# Nanobody edits against a RelE family toxin

The target is a type II toxin-antitoxin system RelE family toxin from Dolichospermum, possibly one domain of it. The binder is a nanobody of 121 residues.

Target sequence: MNEGKQYKLKIKKSARKELLKLQPKFFKQVMSKIITLLDNPQPQDYKSLKGCPDLYRVDQGEFRIIYTIQEEEIEIFRVGKRNDDEVYENL

Starting nanobody: QVQLQESGGGLEQPGGSLRLSCATSGVDFDLSEVGWYRQAPGKQRELVATFLLSGRPKYADFVEGRFTISRDNAKNTVYLQMNGLRPEDTAVYYCHAAKFRFSTLGTRDYWGQGTQVTVSS

Predicted complex (target, then binder):
Amino acid sequence: MNEGKQYKLKIKKSARKELLKLQPKFFKQVMSKIITLLDNPQPQDYKSLKGCPDLYRVDQGEFRIIYTIQEEEIEIFRVGKRNDDEVYENL
Amino acid sequence: QVQLQESGGGLEQPGGSLRLSCATSGVDFDLSEVGWYRQAPGKQRELVATFLLSGRPKYADFVEGRFTISRDNAKNTVYLQMNGLRPEDTAVYYCHAAKFRFSTLGTRDYWGQGTQVTVSS
């Protein structure tokens, strides 16, 4: 019963930079997945992060999309490859 | 590298107030939990208040509205305003940062040296 309910989309500055580094094919795939979260914030493939109680994860191919859900807002926290070494840890 | 430096501890009377400060370096407040833990002698270190990765503040139940966490992103500083102090608040208070690590989907913890808060009985 989500008729009429809309989530606002926010994207953290760090996630915007990560998204803009993606090749166009992957950008389209990842952004399409992100857009579906606005209709269903907890899709079948979502996971909670045990060490980070307010973060969720979904995957799109090799990419992880880390996000938060608050009231009527979805905020994209990070985007990166599932198998990347810790390149993002040094940013 | 991450550095956390607390200040503002001291001796107070019951009902008194203290303001703790934590100067941080190497911590991005958008990508880290930053807050306060405490440890009384013989007890485990316990959460007092923190900013979660979402930016939302979280308080331990024992705070009961007496403490307020705040931060100044421009100064890279996190504060704990402590009002209504009680003898059971006596502890070493530690600044804590939990830096999110994408590779593990978890956090790496960093601790300050602590500042003593003593509330006379």
């Amino acid at each position: 019963m989500n008729e009429g309910k809309q989530y606002k989309l926010k994207i953290k500055k760090s996630a915007r930079k990560e998204l803009l580094k993606l090749q166009p094919k992957f950008f389209k795939q990842v952004m399409s997945k992100i857009i579906t979260l606005l209709d269903n914030p907890q899709p079948q493939d979502y996971k909670s992060l045990k060490g980070c109680p307010d973060l969720y994860r979904v995957d799109q191919g090799e990419f992880r999309i880390i996000y938060t859900i608050q009231e009527e807002e979805i905020e994209i926290f990070r985007v990166g490859k599932r198998n990347d070494d810790e390149v993002y840890e040094n940013l | 590298q991450v550095q956390l430096q607390e200040s503002g501890g001291g001796l107070e009377q019951p009902g008194g107030s203290l303001r703790l400060s934590c100067a941080t370096s190497g911590v991005d407040f958008d990508l880290s939990e930053v807050g306060w833990y405490r440890q009384a002698p013989g007890k485990q270190r316990e959460l007092v208040a923190t900013f979660l990765l979402s930016g939302r503040p979280k308080y331990a139940d024992f705070v009961e509205g007496r403490f307020t966490i705040s931060r100044d992103n421009a100064k890279n500083t996190v504060y704990l305003q402590m009002n209504g102090l009680r003898p059971e608040d006596t502890a070493v208070y530690y600044c804590h940062a939990a830096k999110f690590r994408f590779s593990t989907l978890g956090t790496r913890d960093y601790w300050g040296q602590g500042t003593q808060v003593t509330v006379s009985s």

Numbering runs sequentially along each chain as shown, not by an antibody scheme. The structures come from a prediction model, and each call on binding is computed from how that model rates the interface; nothing here is measured.

The target site mixes three kinds of surface. L49, C52, L55, I66 and F77 form a greasy patch. Around it lie basic residues (R57, R64, R78) and acidic ones (D54, D85, E86, E89). In the starting model, the nanobody's CDR2 covers D54 and part of the greasy patch, while its long CDR3 reaches across the patch to the arginines and the acidic residues. CDR1 adds a smaller contact through L31, on the target's S14 and F77.

Each round edits the current lead, meaning the best-rated design so far.

## 1. F to M at position 102

Binder residue F102 sits in CDR3. It packs against the target's R64, I66, R78, V79 and G80, and its backbone hydrogen-bonds to E89.

Annotation for F102M: probably a better binder than the starting design, so it becomes the current lead. M102 keeps the same packing partners, while its backbone now hydrogen-bonds to R64 and D85. Both side chains are large and hydrophobic, which fits the preserved packing; the contacts don't clearly explain the gain.

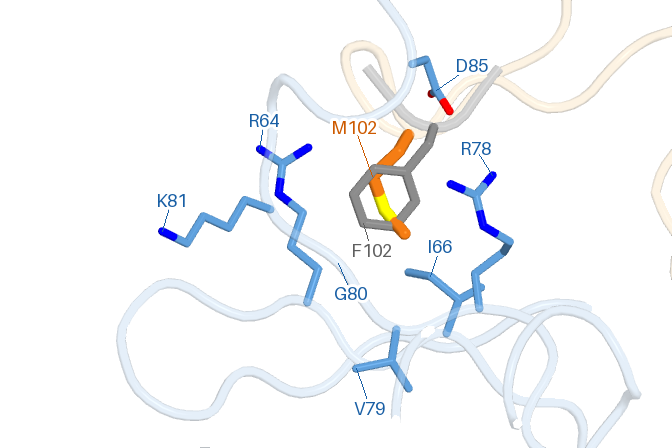
F102M with target residues R64, I66, R78, V79, G80, K81 and D85; the old side chain is gray, the new one orange and the target blue. In every panel, a dashed line is a polar contact in that particular model; some don't hold up in repeat predictions, and the text doesn't count them.

## 2. R to K at position 56, F to L at 100, S to D at 103

R56, in CDR2, only grazes the target's Q70. F100, in CDR3, lies on L49, C52, L55, I66, F77 and R78. S103, also in CDR3, makes backbone hydrogen bonds to R82 and D85.

The interface score for this triple edit is likely far worse than that of the current lead, which stays in place. The model finds no reliable placement for the variant, so there are no new contacts to read. An aspartate at 103 would add negative charge near the target's acidic D85, a plausible problem, but the round cannot separate the three edits.

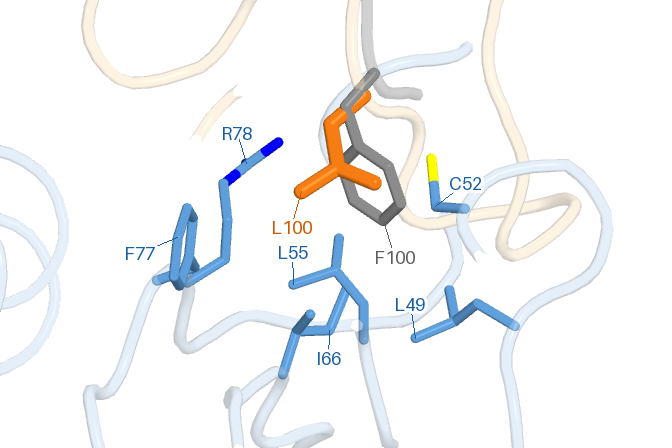
F100L with target residues L49, C52, L55, I66, F77 and R78.

## 3. L to F at position 105

L105, in CDR3, packs on the target's L49, R57 and R64.

The predicted grip of the L105F variant loosens, and the current lead is kept. F105 touches the same three residues, and binder R56 gains a salt bridge with D54. Elsewhere, the S54 backbone loses its hydrogen bond to D54, and F100 no longer packs on C52. The larger ring may be disturbing its surroundings.

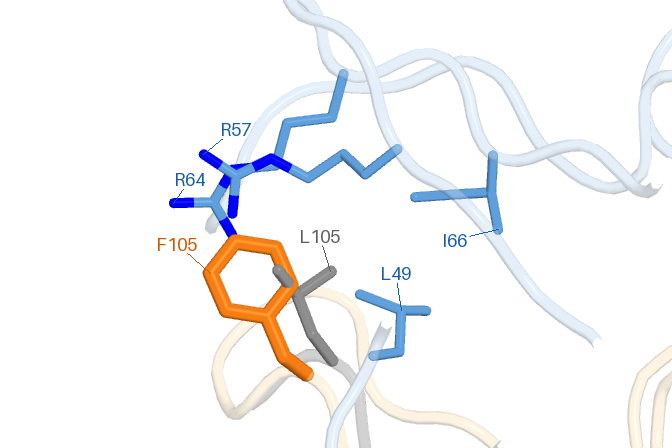
L105F with target residues L49, R57, R64 and I66.

## 4. L to I at position 105

The same leucine, with the same contacts on L49, R57 and R64, is edited again.

Annotation for L105I: probably a worse binder, so the current lead stands. I105 still packs on L49 and R64 but loses R57. The S54 backbone hydrogen bond to D54 goes too, as does F100's packing on L49 and C52. Isoleucine is as greasy as leucine and equal in size, so the difference probably lies in its shape.

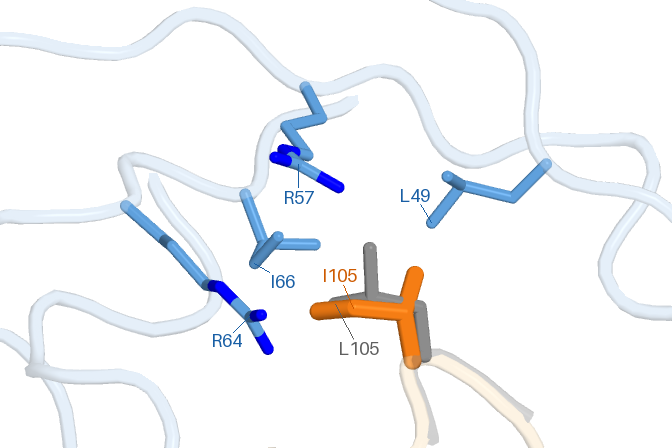
L105I with target residues L49, R57, R64 and I66.

## 5. R to K at position 101

R101, in CDR3, packs on the target's E89 and forms a salt bridge with it.

The interface score for R101K is likely about equal to that of the current lead, which is retained without the edit. K101 keeps the salt bridge with E89 and packs on D85. Either positive charge seems to suit this acidic edge.

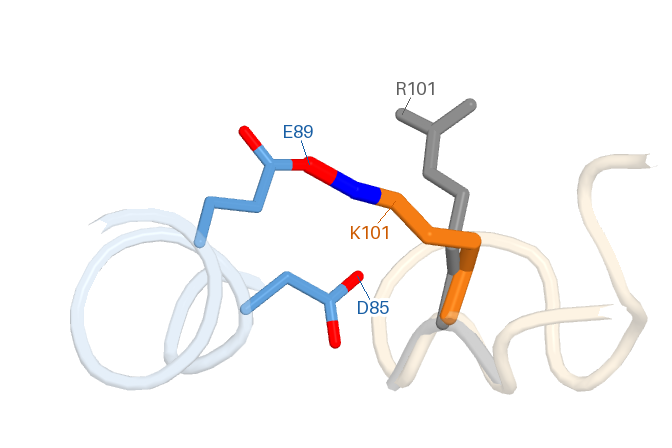
R101K with target residues D85 and E89.

## 6. L to D at position 53, R to H at 101, R to N at 108

L53, in CDR2, packs on the target's C52, L55 and F77. R101 pairs with E89, and R108, further along CDR3, just reaches E89.

The predicted grip of this triple variant loosens dramatically, and the current lead is unchanged. No dependable pose emerges, so its contacts cannot be described. A charged aspartate is a poor match for the greasy surface under position 53, though the other two edits may contribute as well.

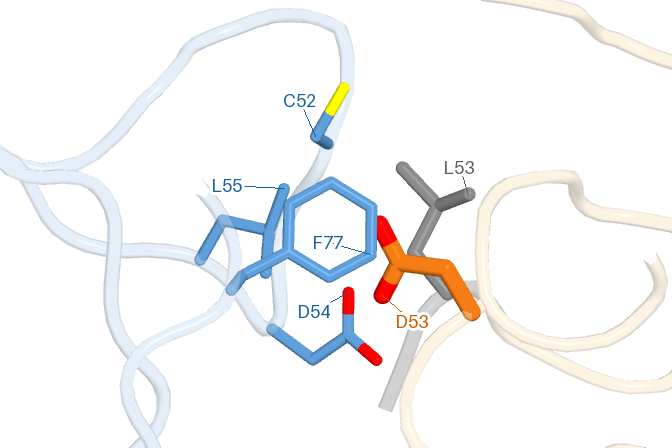
L53D, laid onto the earlier design's pose, with target residues C52, D54, L55 and F77.

## 7. L to F at position 53

Here L53 is edited alone, starting from its packing on C52, L55 and F77.

Annotation for L53F: probably a better binder, and the edit is carried forward in a new current lead. F53 holds all three packing contacts, and its backbone now hydrogen-bonds to D54. In CDR1, the D30 backbone gains a hydrogen bond to K12, while F100 gives up its contact with R78. The larger aromatic side chain probably covers the greasy patch more fully.

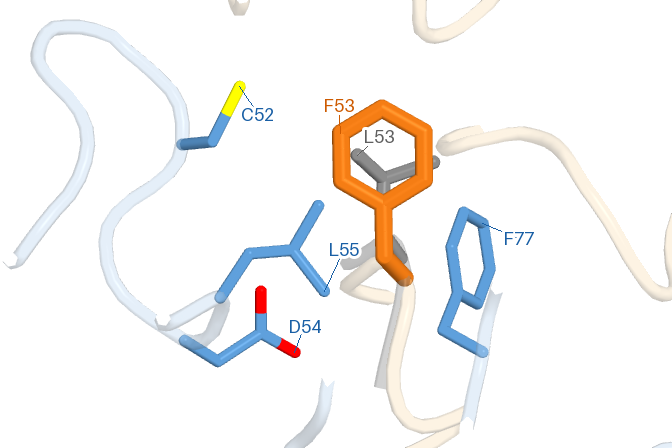
L53F with target residues C52, D54, L55 and F77.

## 8. R to K at position 101

The arginine-to-lysine edit returns, now on the new lead, where R101 forms salt bridges with both E86 and E89.

The interface score for R101K is again likely about equal to that of the current lead, which keeps its arginine. K101 retains the salt bridge with E89, loses the one with E86, and packs on D85. Keeping the positive charge may be enough here.

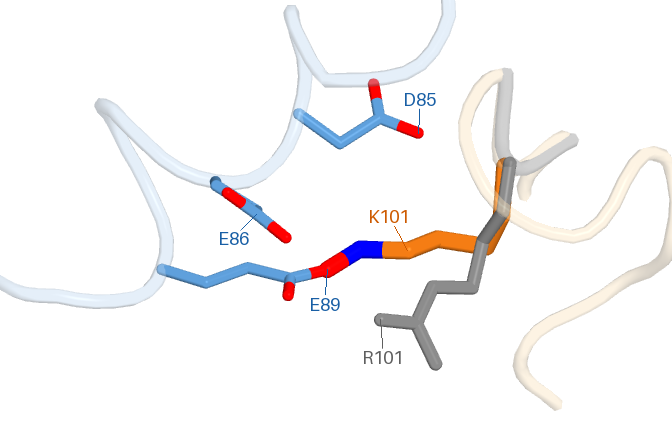
R101K in the new lead, with target residues D85, E86 and E89.

## 9. F to I at position 53, S to K at 54, L to Y at 105

F53 packs on C52, L55 and F77, with a backbone hydrogen bond to D54. Its neighbor S54 hydrogen-bonds to D54 through both backbone and side chain, and packs on D54 and T68. L105 rests on L49, R57 and R64.

The predicted grip of this triple variant loosens severely, so the current lead stays. The model again offers no trustworthy pose. All three edits change size, shape or polarity at contact positions, so a combined misfit is plausible, but no single edit can be blamed.

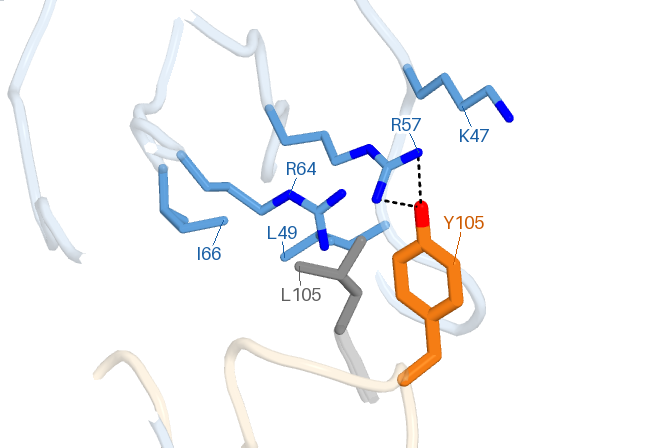
L105Y with target residues K47, L49, R57, R64 and I66.

## 10. F to G at position 53

This round edits F53 alone, with the same contacts on C52, L55, F77 and D54.

Annotation for F53G: probably a far worse binder, and the current lead remains. No confident placement survives. Glycine has no side chain to cover the greasy patch, which is the likely reason.

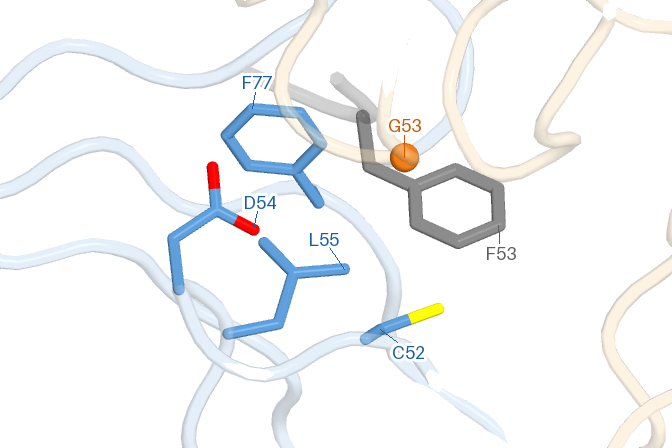
F53G with target residues C52, D54, L55 and F77.

## 11. E to M at position 33, M to F at 102, T to S at 107

E33, in CDR1, sits near the target's D54, negative facing negative. M102 packs on R64, I66, R78, V79, G80 and R82, with backbone hydrogen bonds to R64 and D85. T107, late in CDR3, grazes G51 and C52.

The interface score for this triple edit is likely better than that of the current lead, and all three edits go forward together. M33 packs on P53. F102, the starting residue restored, keeps most of the packing and adds D85, but loses the backbone hydrogen bonds. S107 packs on G51, hydrogen-bonds to its backbone, and shares a backbone-to-backbone hydrogen bond with K50. L52 also gains P53, and S54 gains a hydrogen bond to Q70, while F100 loses C52 and F77, and L105 loses L49. Removing the like charge near D54 may help, but the edits' effects are not separated.

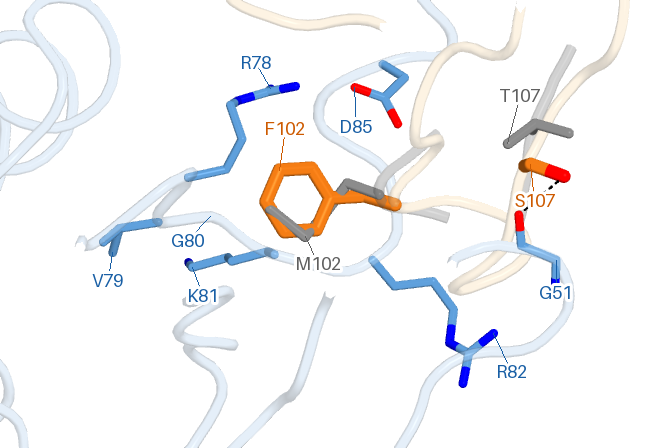
M102F and T107S with target residues G51, R78, V79, G80, K81, R82 and D85.

## 12. F to L at position 53, R to L at 101, S to T at 107

F53 has its greasy contacts and its backbone hydrogen bond to D54. R101 now only brushes E89. S107 holds its hydrogen bonds to K50 and G51.

The predicted grip of this triple variant loosens sharply, leaving the current lead in place. L53 still packs on C52, L55 and F77 but loses the bond to D54. L101 packs on E89 without a charge to offer it, and T107 merely skims C52. F100 regains C52 and F77, yet D30 loses its bond to K12, M33 its packing on P53, and S54 its backbone bond to D54. The lost hydrogen bonds probably matter, though the blame cannot be divided.

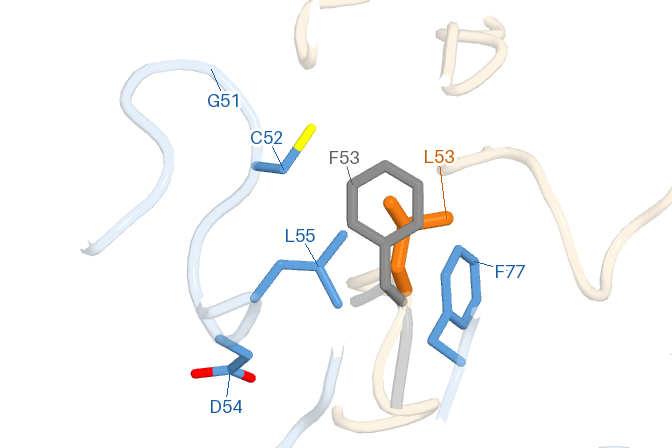
F53L with target residues G51, C52, D54, L55 and F77.

## 13. L to Q at position 52

L52, in CDR2, packs on the target's P53 and D54.

Annotation for L52Q: probably a worse binder, so the current lead holds. Q52 keeps D54 but loses P53. R56 gains Q70, and F100 gains C52 and F77, while S107 loses its backbone bond to K50 and its packing on G51. Polar glutamine is likely a poorer partner for P53 than leucine.

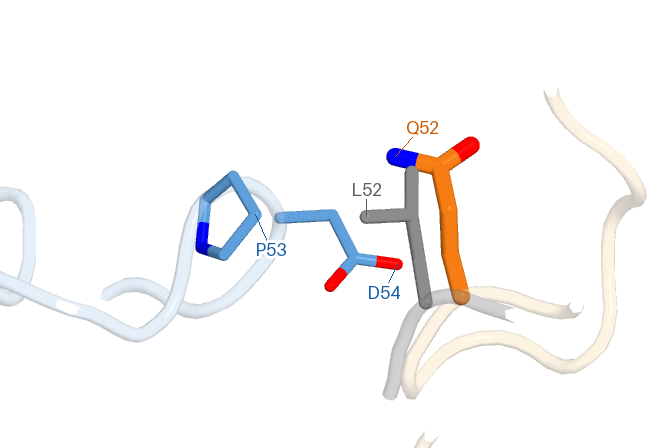
L52Q with target residues P53 and D54.

## 14. F to L at position 100

F100 is edited by itself this time. In the current lead it packs on L49, L55 and I66.

The interface score for F100L is likely far worse than that of the current lead, which is kept. L100 holds L55 and I66 and picks up R78, but loses L49. L105 gains a backbone-to-backbone hydrogen bond with K50, while L52 loses P53, S54 loses Q70, and S107 loses G51. Leucine is smaller and lacks the aromatic ring, so it probably fills this greasy site less well.

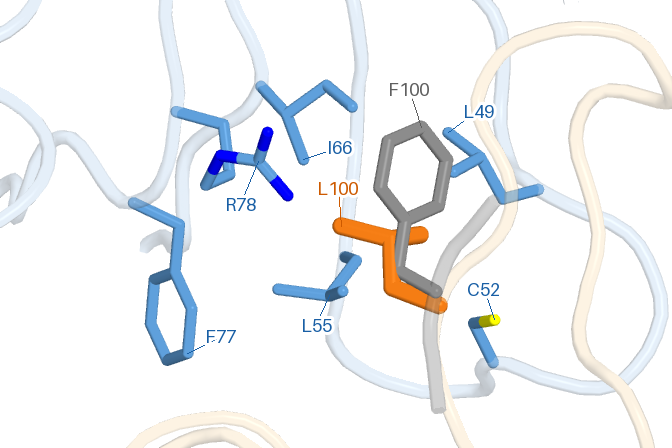
F100L with target residues L49, C52, L55, I66, F77 and R78.

## 15. R to K at position 56

R56 makes only slight contact with the target's Q70.

The predicted grip of the R56K variant neither tightens nor loosens, and the current lead stays as it is. K56 touches Q70 just as lightly. With the charge kept and so little contact at stake, a neutral call is unsurprising.

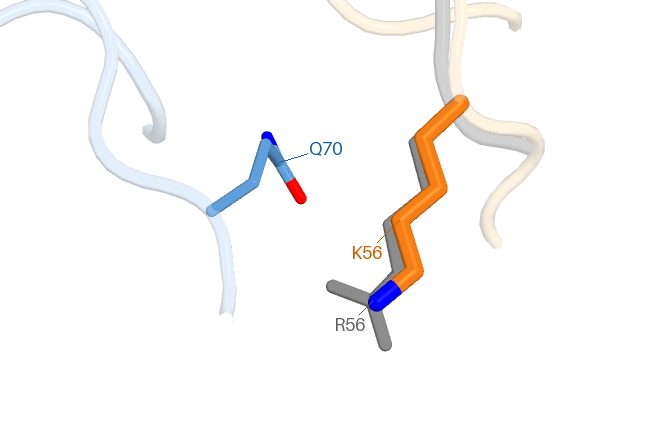
R56K with target residue Q70.

## 16. R to K at position 108

R108, near the end of CDR3, has no steady contact with the target.

Annotation for R108K: probably a neutral change, and the current lead is retained. K108 finds no steady contact either. L52 loses P53 and S54 loses its bond to Q70, with no clear effect on the overall call. The edit also preserves the positive charge.

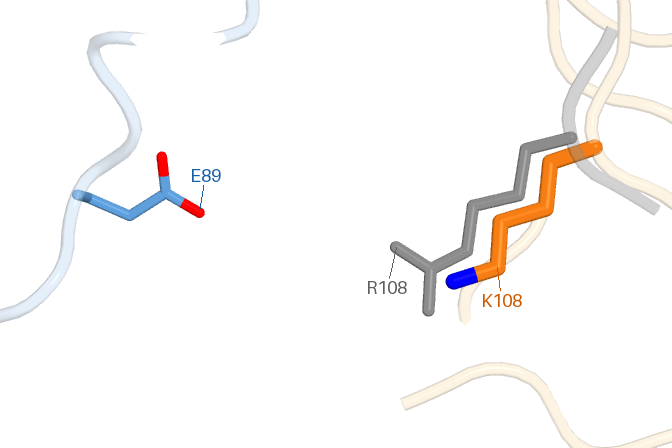
R108K with target residue E89.

## The final design

The overall best is the lead from round 11. It differs from the starting nanobody by E33M, L53F and T107S, since position 102 is phenylalanine again, and it is predicted to bind far better than the start.

Final nanobody: QVQLQESGGGLEQPGGSLRLSCATSGVDFDLSMVGWYRQAPGKQRELVATFLFSGRPKYADFVEGRFTISRDNAKNTVYLQMNGLRPEDTAVYYCHAAKFRFSTLGSRDYWGQGTQVTVSS

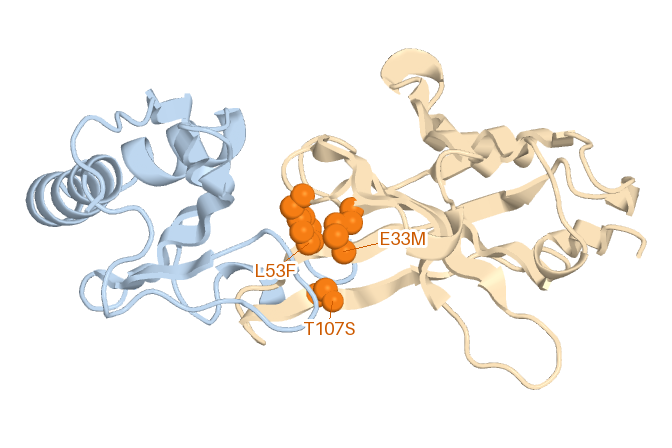
The whole final complex, with the target pale blue, the binder pale orange, and the side chains that differ from the start shown as orange spheres.

## What this target wants from a binder

The predictions favor a nanobody that covers the greasy patch with aromatic side chains. Position 100 wants phenylalanine: leucine alone costs a great deal. Position 53 also favors phenylalanine, which improves on leucine, while glycine is far worse. Position 102 accepts phenylalanine or methionine, as each appears in a lead, so a large hydrophobic residue looks sufficient.

Leucine is favored at 105, where both phenylalanine and isoleucine do worse, and at 52, where glutamine does worse. S54 is worth keeping for its hydrogen bonds to D54, though its only replacement is tested alongside other edits. Methionine at 33 and serine at 107 look promising for the same interface, but they arrive together, so their separate value is unknown.

Lysine can replace arginine at 101, 56 and 108 with little predicted change. At 101 the positive charge suits the acidic edge formed by D85, E86 and E89; losing it occurs only in poor combinations, so its importance is suspected rather than isolated. The same caution applies to adding acidic residues near D54 or D85: simple charge repulsion argues against it, but no round tests it alone.